# Substitutions in a minibinder against a LuxR-type helix-turn-helix protein

This site poses a mixed chemical problem: a binder must cover leucine, isoleucine and aromatic side chains on the target's helices while accommodating the charged groups beside them. The target is an HTH luxR-type domain-containing protein from Gammaproteobacteria, and the binder is a helical chain of 82 residues.

Target: MGNESQVITIEIIIEQYGAALWRLATTMEFDRTKCEDLYQNMLIAIWQALPKLREQIHLKAYIFRIARNRAISHLAYETNQQDKVTLDFDVPFDANPITELLVQKRQQQLLAAIQALPLGQREVIALYFEGFSYAEIAEVLQISENNVGVRISRAGSKLSEILLP

Starting binder: NGDDDDGDDLSYVLASQLKPIAEEILERAKKEDDEESEEYIESAEKLFEEYEEAVEKGESDDTLFRILLKAYELGLEWMRKR

Here is the predicted structure of the unmutated complex.
Amino acid sequence: MGNESQVITIEIIIEQYGAALWRLATTMEFDRTKCEDLYQNMLIAIWQALPKLREQIHLKAYIFRIARNRAISHLAYETNQQDKVTLDFDVPFDANPITELLVQKRQQQLLAAIQALPLGQREVIALYFEGFSYAEIAEVLQISENNVGVRISRAGSKLSEILLP
Amino acid sequence: NGDDDDGDDLSYVLASQLKPIAEEILERAKKEDDEESEEYIESAEKLFEEYEEAVEKGESDDTLFRILLKAYELGLEWMRKR
């Protein structure tokens, strides 16, 4: 029976990964309103994939691959309008609210520096921040581990240039 | 040091940004006198002790970053509950 009859739900995923998914969205889309839309679309895509998630593949990596693929589609989207989807659950817009002004300012400075980087570097920073190994990042992004290492090295050099003058 | 810091630059710069934030949150919590703040302070101080020990042992920049990331996330959780 396992530890309980509990089934993986979108609410559980939001609780465990919502802040991390929001951080990924902010590295991909810089406009706040569009970023909130991207985050909602990430959650919708994950919710639609729940049957496959329950088949016990690598859960965290699979979730982030879905989210990342949605972000890529979002960035590459052309003139076609996207349909709005009615959900059976609430989608949080602010998964990691910060109330302290000085802490918020420092967090925004770090995010702005990350946003100044090319997309490939932003992606590896976001996944690295979440604790993924080089091998896991390579699998999420569908690139070689060597390419992951190059991107991480370039991202570190560029962030150091921006943040450690 | 070695010649090339493959990936260490990213860990180092991220750690350098997270550490002062995590420290500031901890300092603010020390001004509170409730149970949740006390529990956060104890956990955060333990993480900073672990960080200092890792520095003295010469642990990798990634190890240092990961400890500071835990302290940072713990601080954000405490702040969210305020």

Every structure and binding outcome here comes from computation, not measurement. Each mutant is compared with the parent, the best design so far. Substituted residues belong to the binder, and the residues they contact belong to the target.

## D9->V, L14->K, D62->K

Q: D9 rests on target G156, L14 grazes a hydrophobic patch, and D62 hydrogen-bonds to Y128. What do valine and two lysines do?

A: Predicted affinity decreases sharply, and no reliable pose emerges. K14 may bring charge too near target L110 and L159, though its effect is not isolated.

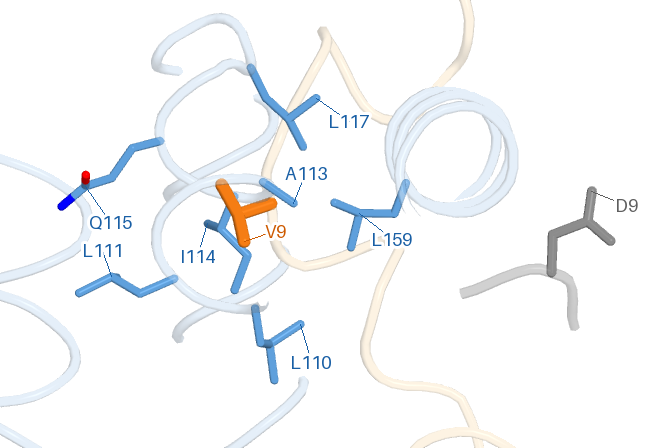
D9->V overlaid on the parent's pose near target L110, I114 and L159, with the old side chain gray, the new orange and the target blue. The close-ups each come from a single predicted structure, whose polar contacts are dashed; the text follows the consensus of the predictions, so the two can differ.

## G7->L, D9->Y, E73->K

Q: G7 brushes target Y128 and Y134, D9 lies on G156, and E73 pairs with R23 near E130. How do added bulk and a reversed charge fare?

A: There is a large decrease in predicted affinity. L7 covers Y128, Y134 and I152, Y9 hydrogen-bonds to S160, and K73 pairs with E130. Yet binder V13, I25 and R66 lose contacts, so the bulk may shift the binder.

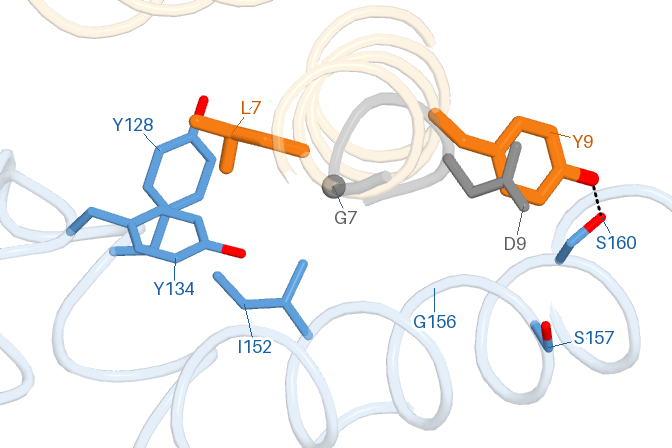
G7->L and D9->Y with target Y128, Y134, G156 and S160.

## D3->E, G7->S, R28->L, L76->E

Q: D3 has no lasting contact, G7 skims target Y128, R28 forms a salt bridge with E100, and L76 grazes Q107. What follows these substitutions?

A: Predicted affinity increases, and this mutant becomes the parent. S7 meets Y128, E76 hydrogen-bonds to Q107, L28 stays against E100, and E3 brushes Y134. The new contacts may outweigh the lost salt bridge.

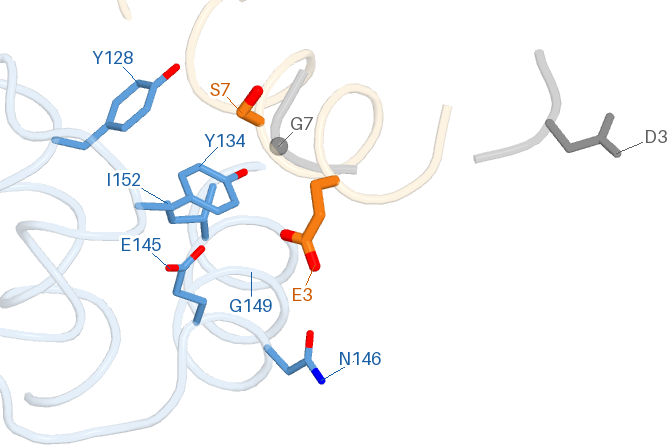
G7->S and D3->E near target Y128 and Y134.

## L10->R, Q17->I, L18->N

Q: L10 nestles among target I125, Y128, I152 and G156, Q17 touches L110 and L163, and L18 meets F129. What if their polarities are switched?

A: Predicted affinity decreases greatly, leaving no dependable pose. Arginine and asparagine probably suit these greasy surfaces poorly, since burying polar groups costs them their water.

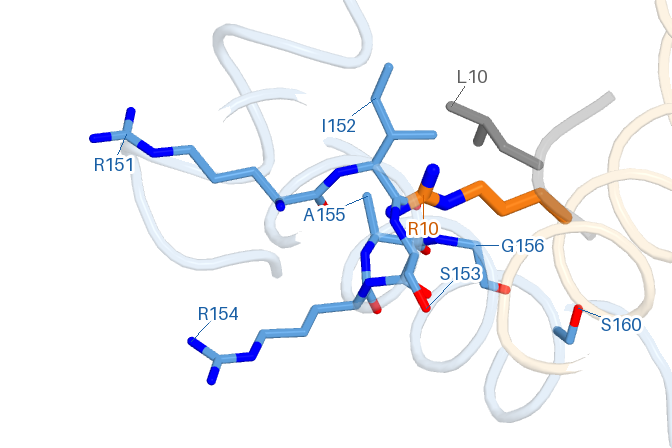
L10->R overlaid on the parent's pose beside target I152 and G156.

## S11->R, Y12->Q, I21->V, R82->Q

Q: S11 hydrogen-bonds to target Y128, Y12 covers L164, I21 lies against R106 and Q107, and R82 touches I98. How does this mutant compare?

A: A steep decrease in predicted affinity follows, and the placement is uncertain. Arginine may crowd Y128 while the smaller residues cover less surface.

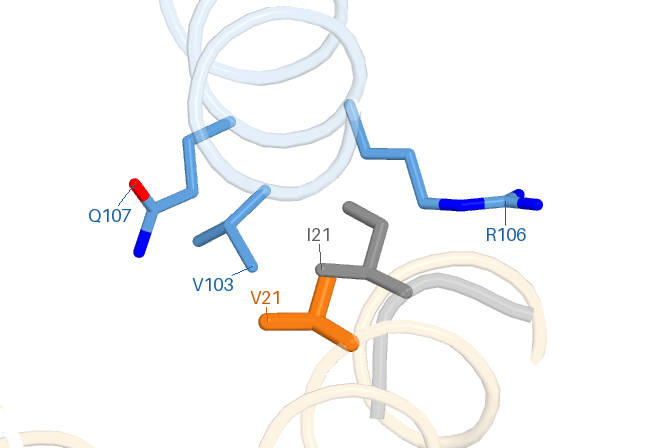
I21->V with target V103, R106 and Q107.

## D9->T, V13->I, I21->Q

Q: D9 touches target G156, V13 sits among L159, S160, L163 and L164, and I21 meets R106 and Q107. Do these substitutions matter?

A: Predicted affinity decreases substantially. T9 and Q21 keep the same partners, but I13 loses L159 and L163, and binder Y12 leaves L164. The first helix may sit less snugly, for reasons the contacts leave unclear.

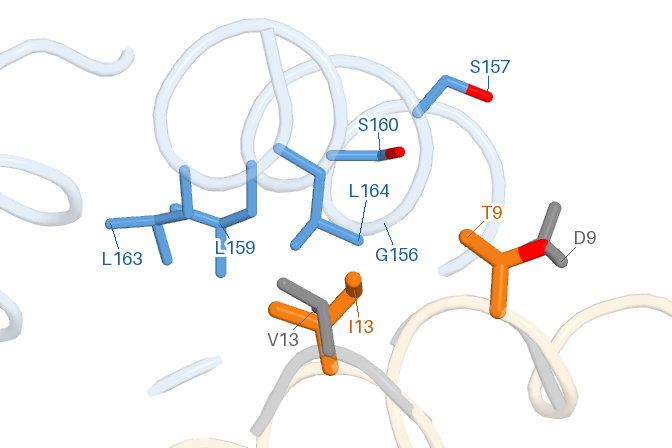
V13->I and D9->T with target G156, L159, L163 and L164.

## D6->L, D62->L, R66->V

Q: D6 touches target G149 and S153, while D62 and R66 hydrogen-bond to the side chain and backbone of Y128. What happens when all become hydrophobic?

A: The decrease in predicted affinity is large, with no trustworthy pose. Leucine and valine side chains cannot hydrogen-bond, which may leave Y128 short of partners.

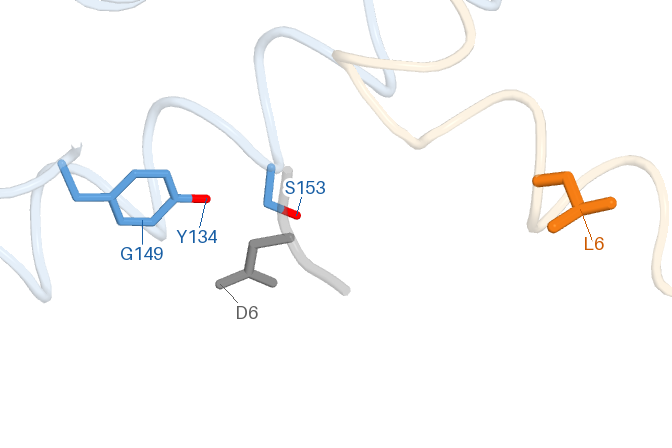
D6->L overlaid on the parent's pose near target Y134, G149 and S153.

## L10->T, Y12->V, E24->M, D62->L

Q: L10 contacts target I125 and I152, Y12 covers L164, E24 touches L102, and D62 bonds to Y128. What comes of replacing them?

A: Predicted affinity decreases markedly, and the binder finds no convincing position. Threonine probably underfills the space L10 occupies, and L62 again cannot hydrogen-bond.

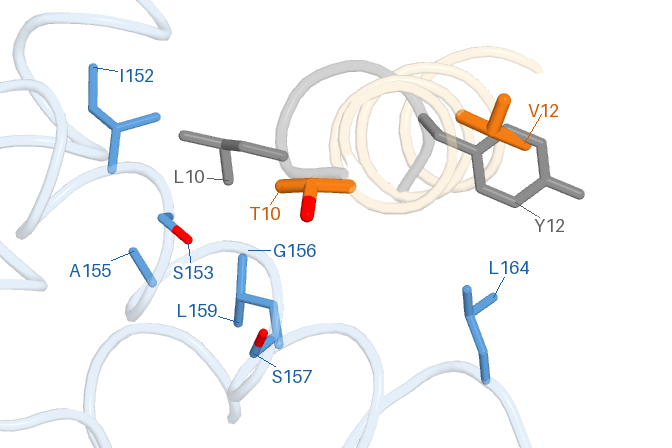
L10->T and Y12->V overlaid on the parent's pose near target I152, G156 and L164.

## L18->P, I21->R, E73->R

Q: L18 rests on target F129, I21 on R106 and Q107, and E73 pairs with R23. What do a proline and two arginines bring?

A: They bring a large decrease in predicted affinity and no reliable pose. Proline likely distorts the first helix, and R21 may repel target R106.

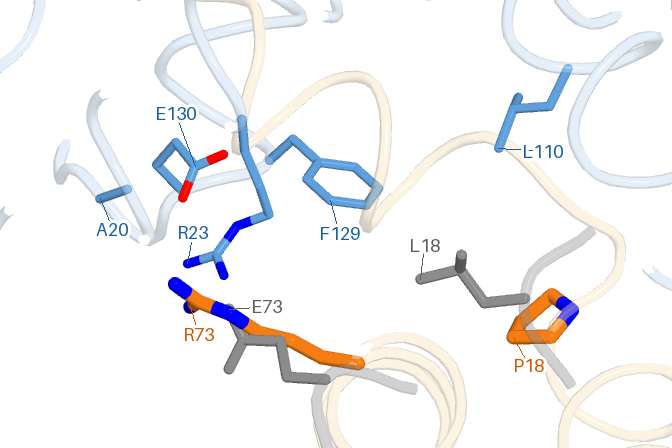
E73->R and L18->P overlaid on the parent's pose near target R23, F129 and E130.

## Y40->F, K57->E, E73->K

Q: Y40 and K57, on the second helix, make no steady target contact, while E73 lies between target R23 and E130. How does this combination fare?

A: Predicted affinity increases, making this the new parent. Although near R23, K73 forms a salt bridge with E130, lies on F129 and hydrogen-bonds to its backbone. It is the likeliest contributor, since F40 and E57 stay off the interface. The earlier K73 mutant may therefore have suffered from L7 or Y9.

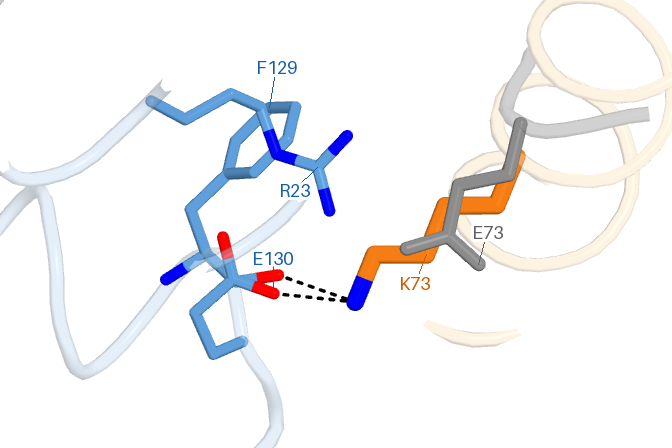
E73->K with target R23, F129 and E130.

## V13->I, L18->I, D62->S

Q: V13 contacts target L159, S160, L163 and L164, L18 touches F129, and D62 bonds to Y128. What is the effect of these swaps?

A: Predicted affinity is essentially unchanged, and the parent stays. Each new residue keeps its predecessor's partners, so position 62 apparently needs no charge to hold Y128. I13 fits here, suggesting that it does not alone explain the earlier decrease.

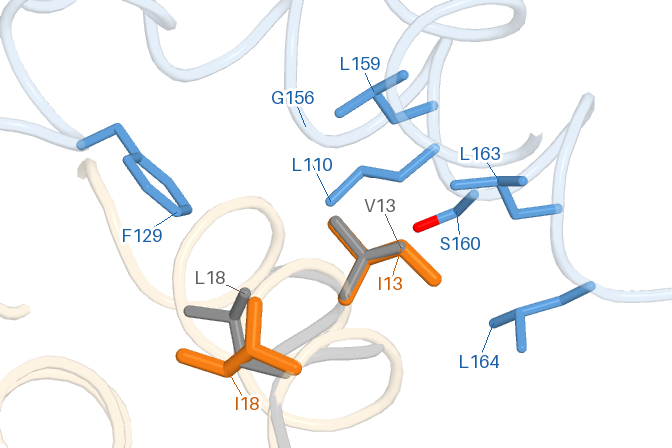
V13->I and L18->I with target F129, L159, L163 and L164.

## V13->A, Y72->F, E76->V

Q: V13 lies against target L159 and L163, Y72 hydrogen-bonds to Q107, and E76 now pairs with R23. What does trimming them do?

A: Predicted affinity decreases heavily. A13 only grazes the target, F72 keeps F129 but loses the hydrogen bond, and V76 has no salt bridge. Binder K73 also leaves F129. These losses probably add up.

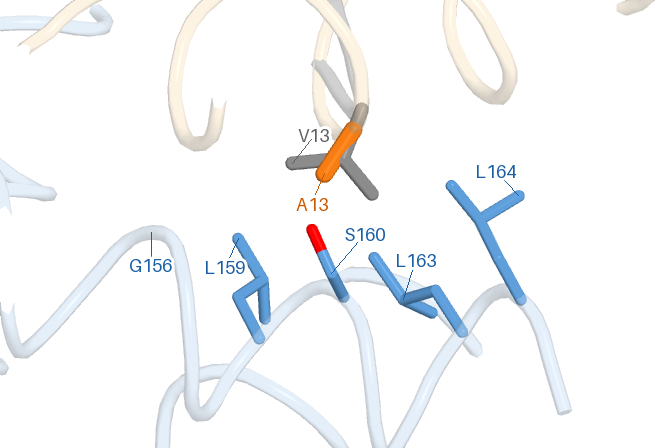
V13->A with target L159, S160, L163 and L164.

## D6->T, V13->F, S16->F, D62->Y

Q: D6 skims target S153, V13 sits between L159 and L164, S16 brushes L164, and D62 bonds to Y128. What about a threonine and three aromatic rings?

A: The mutant shows a major decrease in predicted affinity. T6 hydrogen-bonds to S153, but F16 finds no steady partner and Y62 touches Y128 without a hydrogen bond. F13 reaches L110 and loses S160 and L164, suggesting that it is too large.

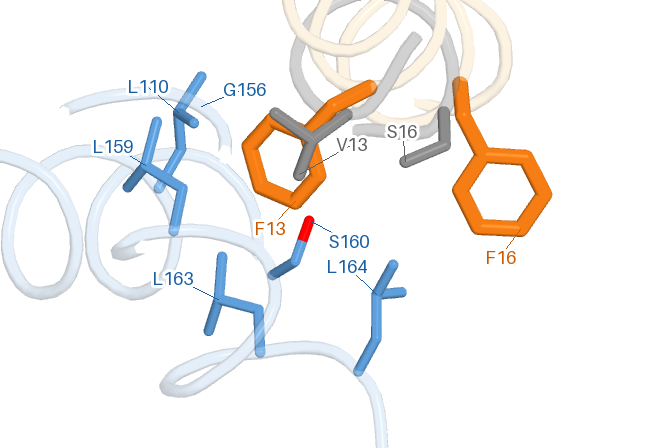
V13->F and S16->F with target L110, L159, L163 and L164.

## D6->K, L14->K, L28->T

Q: D6 grazes target S153, L14 rests on Y128, and L28 covers T99 and E100. How do lysines and a threonine compare?

A: Once modelled, affinity decreases steeply and the pose is unreliable. Both mutants carrying K14 behave this way, consistent with a cost for charge in hydrophobic surroundings.

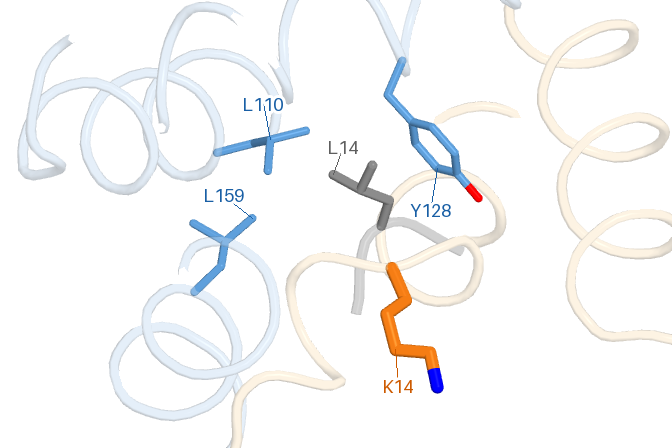
L14->K overlaid on the parent's pose near target L110, Y128 and L159.

## E3->D, D8->A, L69->A

Q: E3 and D8 have no lasting target contact, while L69 lies on target F129. What results from shortening all three?

A: An increase in predicted affinity results, and the mutant is carried forward. A69 only brushes F129, but binder F65 regains that ring, S7 returns to Y128, and D6 meets G149. The smaller residue may let the binder settle, or A8 may stabilize the first helix.

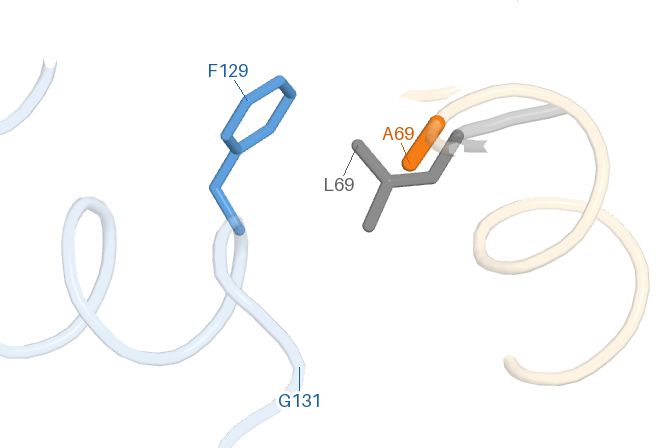
L69->A with target F129 and G131.

## S11->A, V13->L, E76->L, E77->D

Q: S11 bonds to target Y128, V13 meets L159, S160, L163 and L164, E76 pairs with R23, and E77 has no steady partner. Where do these substitutions lead?

A: Predicted affinity decreases considerably. A11 loses the hydrogen bond, and L13 keeps only L159 and L164. D77 takes over the salt bridge as L76 touches R23 and Q107, so the cost more likely lies in the first helix.

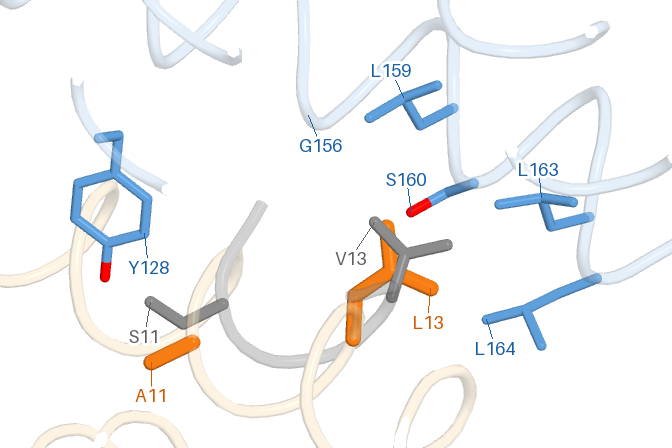
V13->L and S11->A with target Y128, L159 and L164.

## The final design and the target's preferences

The best design carries G7->S, D8->A, R28->L, Y40->F, K57->E, L69->A, E73->K and L76->E, with position 3 back to aspartate. Its modelled interface is confident, and its predicted affinity is far above that of the start.

Final binder: NGDDDDSADLSYVLASQLKPIAEEILELAKKEDDEESEEFIESAEKLFEEYEEAVEEGESDDTLFRILAKAYKLGEEWMRKR

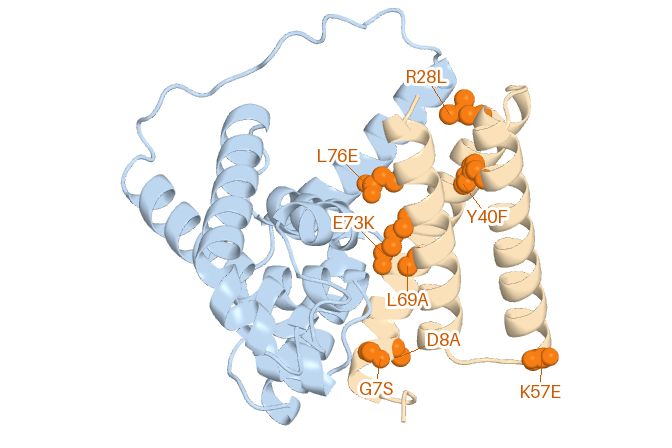
The final complex, with the target pale blue, the binder pale orange and side chains that differ from the start as orange spheres.

Substitutions always come in groups, so preferences at single positions are inferences. On the first helix, the predictions favor leucine at 10 against target I125 and I152, valine or isoleucine at 13 against L159 and L163, leucine or isoleucine at 18 against F129, and isoleucine at 21. They favor small hydrogen-bonding partners for target Y128: serine at 11 and aspartate or serine at 62.

On the third helix, they favor F65 beside a small residue at 69, Y72 bonded to target Q107, K73 paired with target E130, and E76 paired with target R23. They disfavor charge at 10 or 14, proline at 18, bulk at 7 and 9 together, and removal of the side-chain hydrogen bonds to target Y128.